# Minibinder design against a Roadblock/LAMTOR2 domain protein

Target, a Roadblock/LAMTOR2 domain-containing protein from candidate-phyla bacteria: MKKLVLDEPTVRDVERLLKIFIQDTKVLNVIIINTSGQVLFQTGMKKDNYFTQSLGALCSGIYNATKSIAKLVKEDYFFTLFQEGKKFSFFYFAINDDLIIVSLFSKDTIIGVVQTLTKKLSENIIKLMKEESEEKMTFDSEFKDEIDNIIDNIFK

Starting binder, 85 residues: SNSKMSKEDVARGLDLLFKILMSVKRGRPKDIEKYTNQLLQVARDAKEEEIISLGEDFQRAVGDGNREEQKELFKAILEEVRRRQ

Predicted structure:
């Protein structure tokens, strides 16, 4: 029963990845939420807290509401959603069964670029979390040789 | 003397040690200092003299840039905290 807990250094690495993502895609905002609607990260054009919290809660709601459709077609969940408006679009990508990347963009951004770079961003975020989770499991283990190996590698 | 770290203190100590380790991995010296000070506070509140001594030595090894000494002291602190589980 472990909640996702990111250490301060890992938070900074995720924030760096999001800044690069903004630079490369020119999206207006990118946020990372969990499926409960909590906003974990945000970057891009400054918005007030109401906007960001509302976007997160609504995207979580859409994700959870479409699970019933997924079950009808024998999927566990849908990974993506693209909503195109006259001026603005949004795109979300479910990294896993808990985390969703949400991007808001204008016509200055091409959806194909967002889709491609979001997949890469997702892979990098998962790699960071998986490495930390594996290190935590080893650190908590009773196997001294495994713990010592991690410590030795880190203090190189 | 008899260990004074509660079960909650030990869990906090182990959590702080993991945070120190990750801060070393990512090269975040301000985070290393922050979490080491928090670990020392837990140890001082519990009057764990051996852990206090090792933690203070670890701080000096960090300041000196001595990675081998940092590694050995980190392992020693971890062993002492785990012994109190």
């Amino acid at each position: 029963m472990k909640k996702l807990v990111l250490d301060e250094p890992t938070v900074r690495d995720v924030e760096r990845l999001l800044k690069i993502f903004i630079q490369d895609t020119k999206v207006l905002n990118v946020i990372i939420i969990n499926t409960s609607g909590q906003v974990l990260f945000q970057t891009g054009m400054k918005k007030d807290n109401y906007f960001t919290q509302s976007l997160g809660a609504l995207c979580s709601g859409i994700y959870n509401a479409t699970k019933s459709i997924a079950k009808l077609v024998k999927e566990d969940y849908f990974f993506t959603l693209f909503q195109e408006g006259k001026k603005f679009s949004f795109f979300y990508f479910a990294i896993n069964d808990d985390l969703i990347i949400v991007s808001l963009f204008s016509k200055d951004t091409i959806i194909g670029v967002v889709q491609t770079l979001t997949k890469k961003l997702s892979e990098n975020i998962i790699k960071l979390m998986k490495e930390e989770s594996e290190e935590k499991m080893t650190f908590d283990s009773e196997f001294k040789d495994e713990i010592d190996n991690i410590i030795d590698n880190i203090f190189k | 003397s008899n260990s004074k770290m509660s079960k909650e203190d030990v869990a906090r100590g182990l959590d702080l040690l993991f945070k120190i380790l990750m801060s070393v991995k990512r090269g975040r010296p301000k985070d290393i200092e922050k979490y080491t000070n928090q670990l020392l506070q837990v140890a001082r509140d519990a009057k764990e003299e051996e852990i206090i001594s090792l933690g203070e030595d670890f701080q000096r090894a960090v300041g000196d840039g001595n990675r081998e000494e940092q590694k050995e002291l980190f392992k020693a602190i971890l062993e002492e905290v785990r012994r109190r589980q």

The site is largely helical. Target residues Phe139, Ile151, Ile154 and Phe155 form a hydrophobic patch bordered by acidic side chains, while Pro9, Thr10, Arg12 and Asp13 offer a more polar surface near the N-terminus. The binder engages mainly through helices 1 and 4. All structures and effects described here come from computation, with no experimental measurement.

## Helix 1 and the target's acidic surface

The first variant is M22L, in binder helix 1, where methionine packs against target Glu135. It is predicted to stabilize the complex and becomes the running best. Leucine lies against target Asp7 and Pro9, and binder Lys19 gains contact with both, so the branched side chain may help seat the helix there.

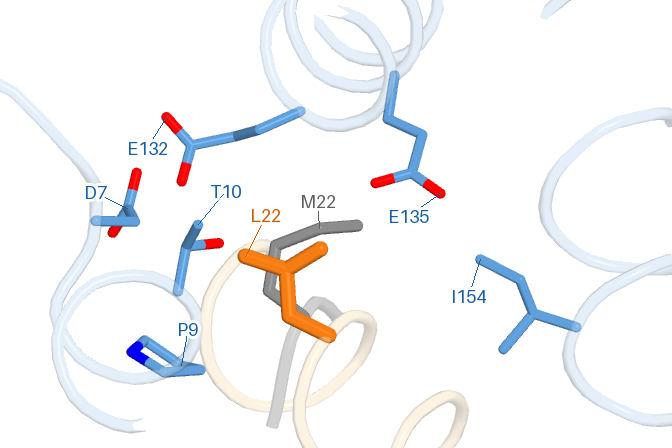
M22L near target Asp7, Pro9 and Glu135, with the old side chain gray, the new one orange and target residues blue. Here and below, any dashes link polar atoms that lie close in one sampled model; the text goes by what most predictions agree on, which may be fewer bonds.

F18K replaces a ring that touches target Asp7, Glu132, Glu135, Lys136 and Phe139. Predicted binding is far worse. The pose shifts, lysine hydrogen-bonds to the backbone of target Glu135 and Met137, and binder Lys19 loses its new contacts. The ring probably helps hold this pose.

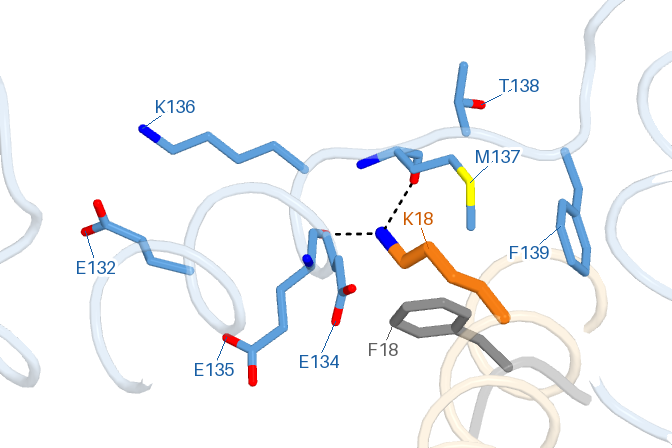
F18K among target Glu135, Met137 and Phe139.

K19Y and K25R come together. Binder Lys19 touches target Pro9 and pairs with Asp7; binder Lys25 touches Ile154 and pairs with Glu131 and Glu135. The variant is predicted to bind better, and both substitutions join the running best. Tyr19 covers target Asp7, Glu8 and Pro9, while Arg25 keeps the salt bridges and adds packing on Glu131. Broader coverage may explain the gain, though neither substitution can be credited alone.

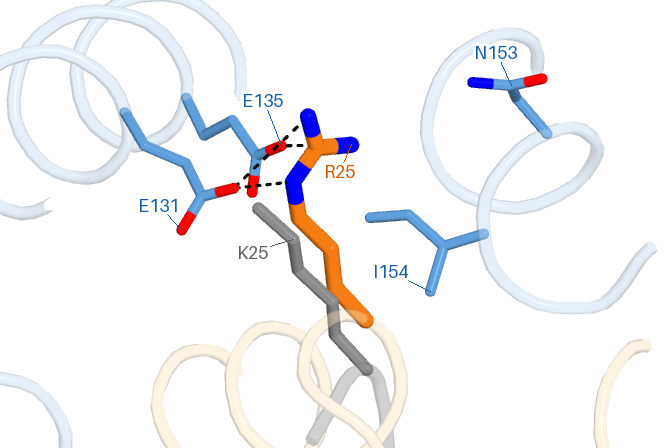
K25R beside target Glu131, Glu135 and Ile154.

The next variant combines R26W and Q70N. Binder Arg26 forms salt bridges with target Asp13 and Glu131 and hydrogen bonds with Thr10 and the Leu128 backbone; Gln70, in helix 4, rests on target Phe155. The pair is predicted to destabilize the complex severely, and no reliable pose emerges. Tryptophan cannot reproduce arginine's charged network, a plausible cause, but the shorter Asn70 may contribute.

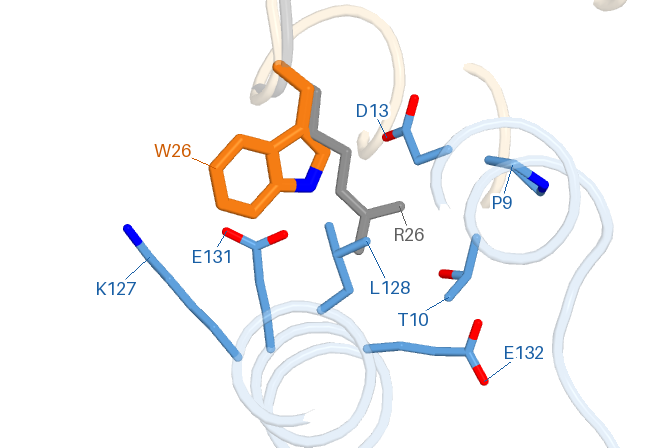
R26W laid onto the earlier design's pose, near target Thr10, Asp13, Leu128 and Glu131.

L17F with F18Y changes both a leucine that only grazes target Phe139 and the well-packed ring beside it. This variant is predicted to bind much worse. Phe17 reaches target Phe139 and Tyr18 hydrogen-bonds to the Glu132 backbone, so the contacts offer no clear explanation.

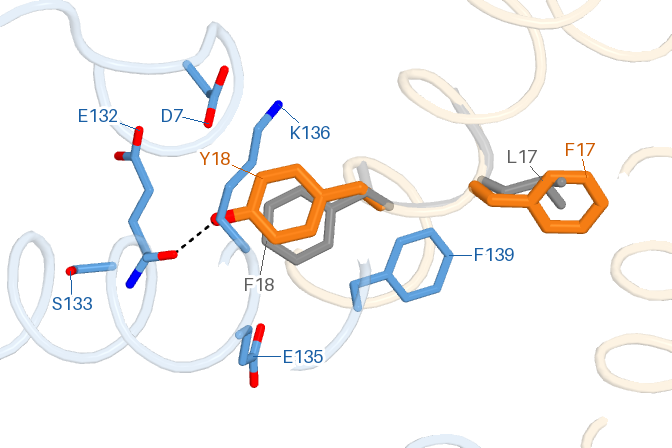
L17F and F18Y near target Glu132, Lys136 and Phe139.

## The binder's C-terminus and the charged edge

Q85R alters the binder's last residue, which has no lasting contact with the target. Predicted binding worsens. Arginine makes no stable contact either, leaving the cause unclear.

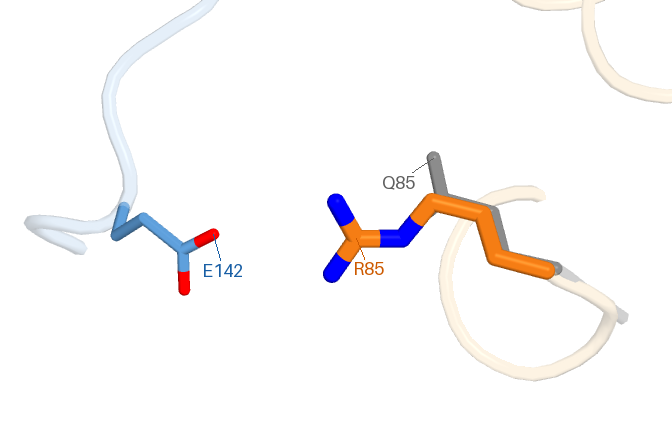
Q85R with target Glu142.

In helix 2, D31E lengthens an aspartate that packs on target Arg12 and pairs with Arg12 and Arg16. The complex is predicted to be strongly destabilized. Glutamate keeps the salt bridges but loses the packing, and binder Arg26 lets go of target Leu128 and Glu131. The extra methylene may disturb the spacing across this edge.

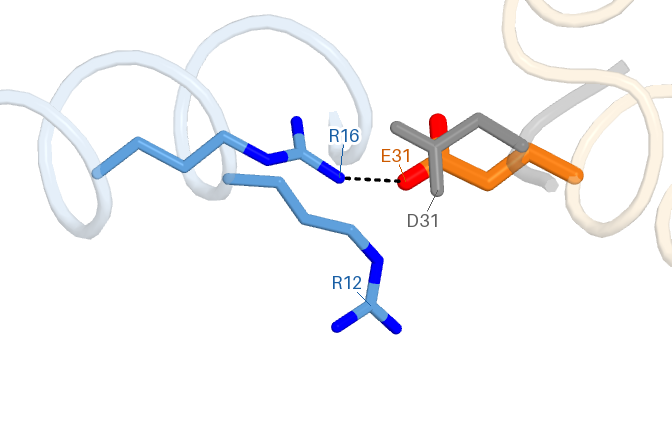
D31E facing target Arg12 and Arg16.

## Around target Phe139 and Asp13

F18Y is now tried alone, on the ring lying between target Asp7, Glu132 and Phe139. Binding is again predicted to be far worse, so this substitution could account for the result with L17F. Tyrosine trades packing on Glu132 for a backbone hydrogen bond, which may not repay the cost of accommodating and desolvating its hydroxyl.

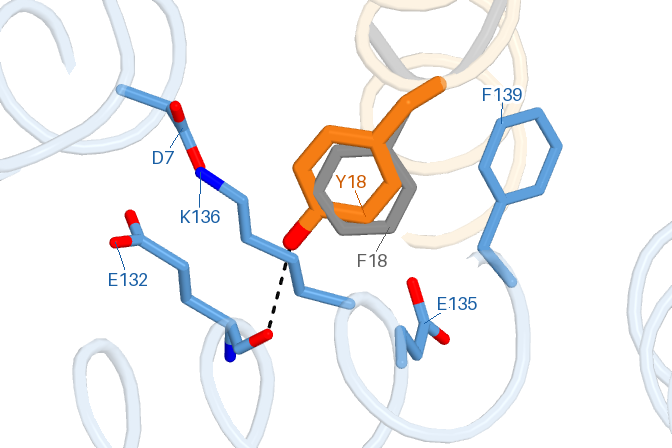
F18Y among target Asp7, Glu132, Glu135, Lys136 and Phe139.

R28K changes a binder loop residue that pairs with target Asp13 while sitting close to the like-charged Arg16. It is predicted to bind worse. Lysine loses the salt bridge yet stays near Arg16, apparently keeping the repulsion without the compensating attraction.

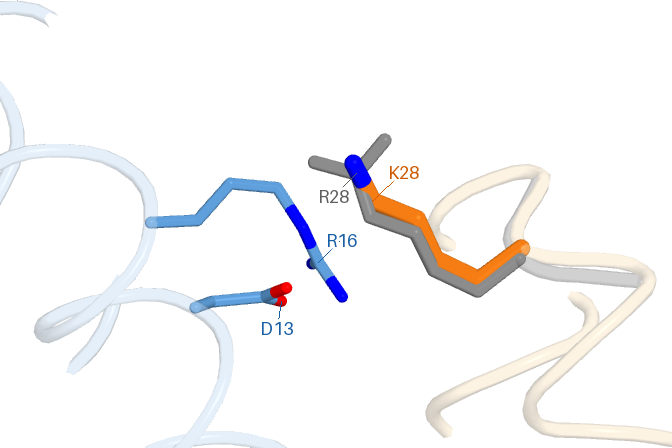
R28K near target Asp13 and Arg16.

F18L and D31N replace the ring against target Phe139 and the acid paired with target Arg12 and Arg16. A large destabilization is predicted. Leucine no longer reaches target Asp7 or Glu132, and neutral Asn31 makes no persistent contact. Either loss could be responsible.

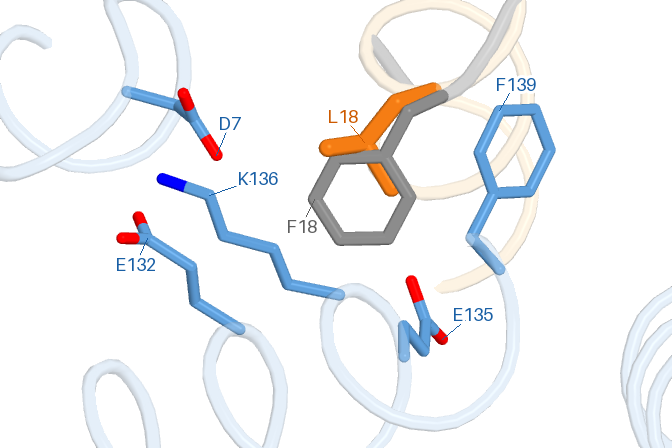
F18L beside target Glu135, Lys136 and Phe139.

F18K returns, replacing the same ring between target Asp7 and Phe139, now in a binder carrying Tyr19 and Arg25. Predicted binding is essentially unchanged, and the running best keeps phenylalanine. This time lysine forms a salt bridge with target Asp7 while packing on Glu135 and Phe139. That pairing may offset the missing ring, suggesting that the effect depends on neighboring residues.

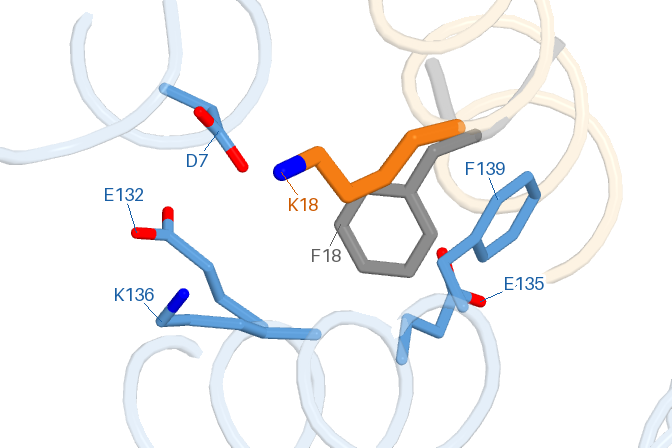
F18K near target Asp7, Glu135 and Phe139.

## The hydrophobic patch and its flanks

L21I accompanies R28K. Binder Leu21 sits on target Phe139, Ile151, Ile154 and Phe155, and Arg28 pairs with target Asp13. The variant is predicted to bind far worse. The salt bridge disappears again, while isoleucine keeps leucine's partners. Because the drop exceeds that for R28K alone, beta-branching at position 21 probably adds a cost in fit or helix stability.

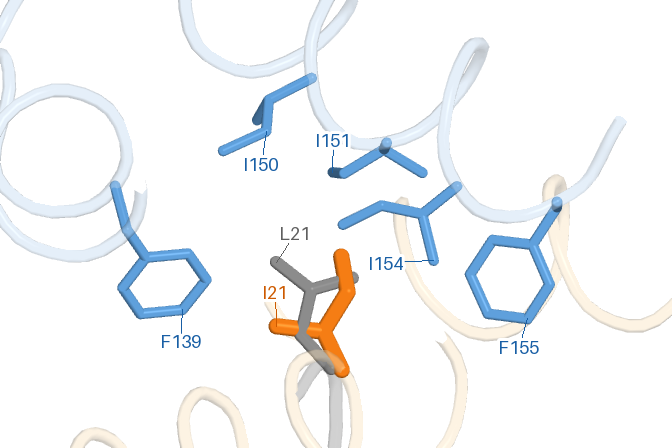
L21I against target Phe139, Ile151, Ile154 and Phe155.

F18L with R26M replaces the ring on target Phe139 and the arginine linking target Asp13 to Glu131. The prediction is a heavily destabilized complex with no dependable pose. Both variants lacking Arg26 end this way, which points to its polar network, although each carries another substitution.

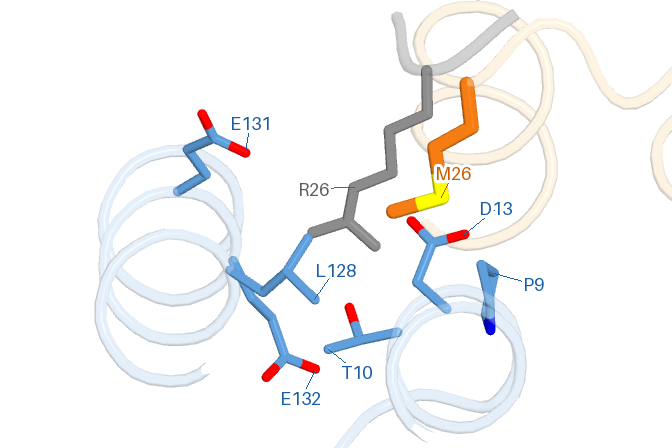
R26M near target Thr10, Asp13, Leu128 and Glu131.

L21V and L22V shorten the leucines on the target's hydrophobic patch and on Pro9, respectively. Predicted binding falls sharply. Val22 still touches Pro9, but Val21 loses target Ile151 and Phe155, and binder Arg26 loses its hydrogen bonds to Thr10 and Leu128. Reduced reach and valine's low helix propensity may both matter.

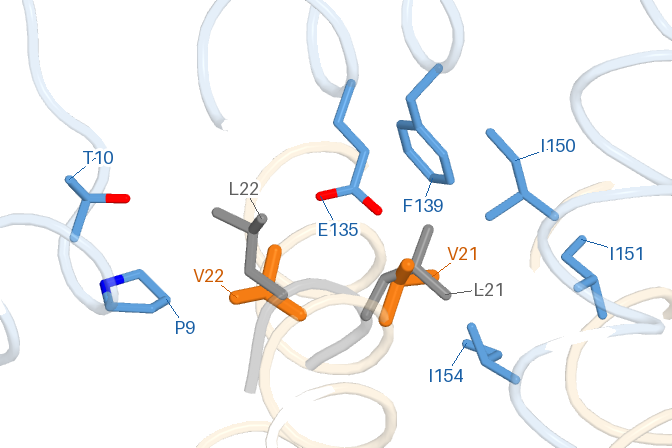
L21V and L22V with target Pro9, Phe139, Ile151 and Ile154.

In helix 4, K75H replaces a lysine that packs on target Asp148 and Ile151 and pairs with Asp152. Predicted stability stays about the same, and the substitution is not kept. Histidine retains the packing and hydrogen-bonds to both aspartates, perhaps balancing the loss of Asp152's salt bridges to binder positions 71 and 75.

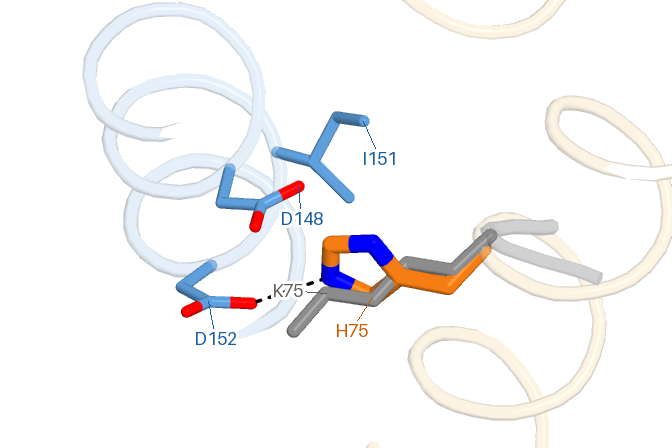
K75H beside target Asp148, Ile151 and Asp152.

## Helix 2 and the target's N-terminal region

K34E reverses the charge of a helix 2 residue that pairs with target Glu8 but lies near Arg12. It is predicted to stabilize the complex and enters the running best. Glu34 forms a salt bridge with Arg12, and binder Tyr35 gains packing and a hydrogen bond there. Turning that repulsion into attraction seems to outweigh losing Glu8.

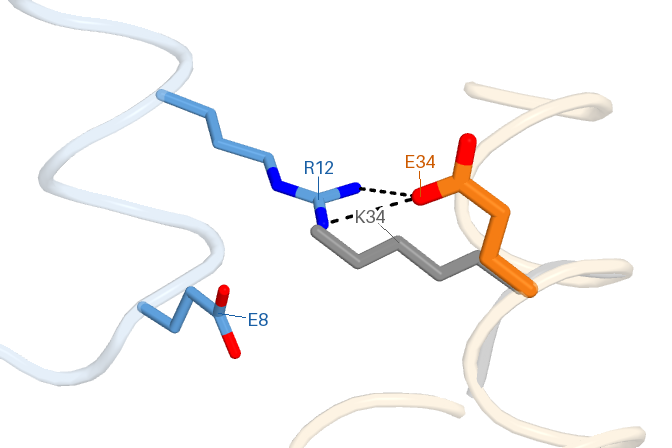
K34E with target Glu8 and Arg12.

F18K and Q85R together change the ring between target Asp7 and Phe139 and the unengaged terminal glutamine. This variant is predicted to bind worse. Lys18 pairs with Asp7 but packs only on Phe139, binder Arg25 loses its salt bridge to target Glu131, and Arg85 finds no steady partner. Both substitutions have been unfavorable before, so either may contribute.

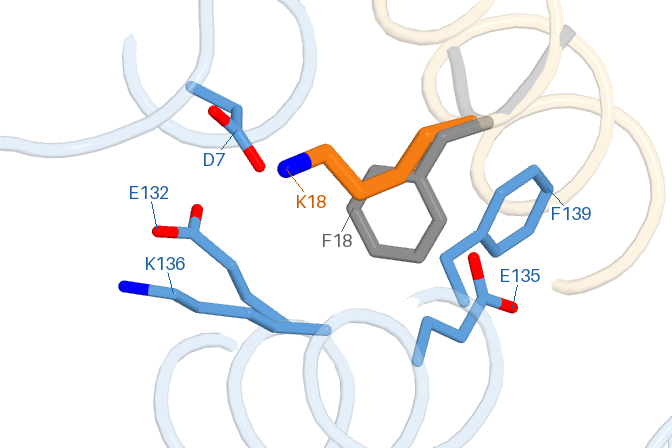
F18K with target Asp7, Glu132, Glu135 and Phe139.

## What the target asks of a binder

The best design overall carries K19Y, M22L, K25R and K34E. It has a confidently modelled interface and is predicted to bind far better than the starting binder.

Final sequence: SNSKMSKEDVARGLDLLFYILLSVRRGRPKDIEEYTNQLLQVARDAKEEEIISLGEDFQRAVGDGNREEQKELFKAILEEVRRRQ

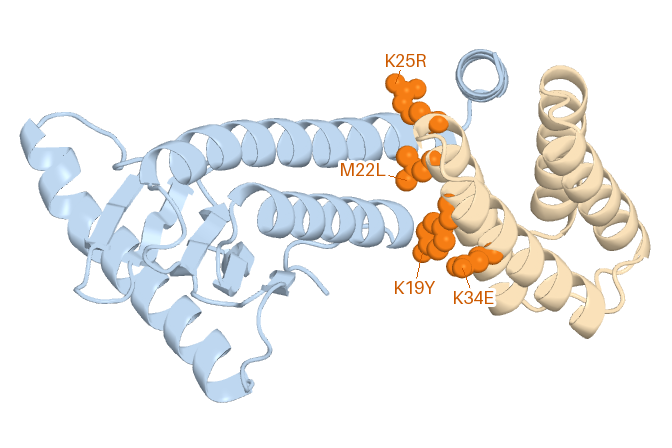
The final complex, with the target pale blue, the binder pale orange and side chains that differ from the start as orange spheres.

The predictions favor hydrophobic cover for the target's Phe139–Phe155 patch, supplied by binder Phe18 and Leu21, with support from the untested Val24, Phe74 and Leu78. Phenylalanine is the most dependable choice at 18, where lysine breaks even in only one background. Against target Pro9, they favor binder Leu22 and Tyr19, the latter tested only alongside Arg25.

Around the patch, they favor matched charges of the appropriate length: binder Arg25 for target Glu131 and Glu135, Arg26 for Asp13 and Glu131, and Arg28 for Asp13. Target Arg12 is best met by binder Asp31 and Glu34, with Asp31 also serving Arg16. Binder position 75 accepts lysine or histidine.

The modelled results argue against tyrosine at binder position 18, lysine at 28, glutamate at 31 and arginine at 85. On the weaker evidence of paired substitutions, they also discourage leucine at 18, beta-branched residues at 21 and neutral residues at 26 or 31. Even conservative substitutions can carry large predicted costs here, so length and shape deserve as much attention as charge.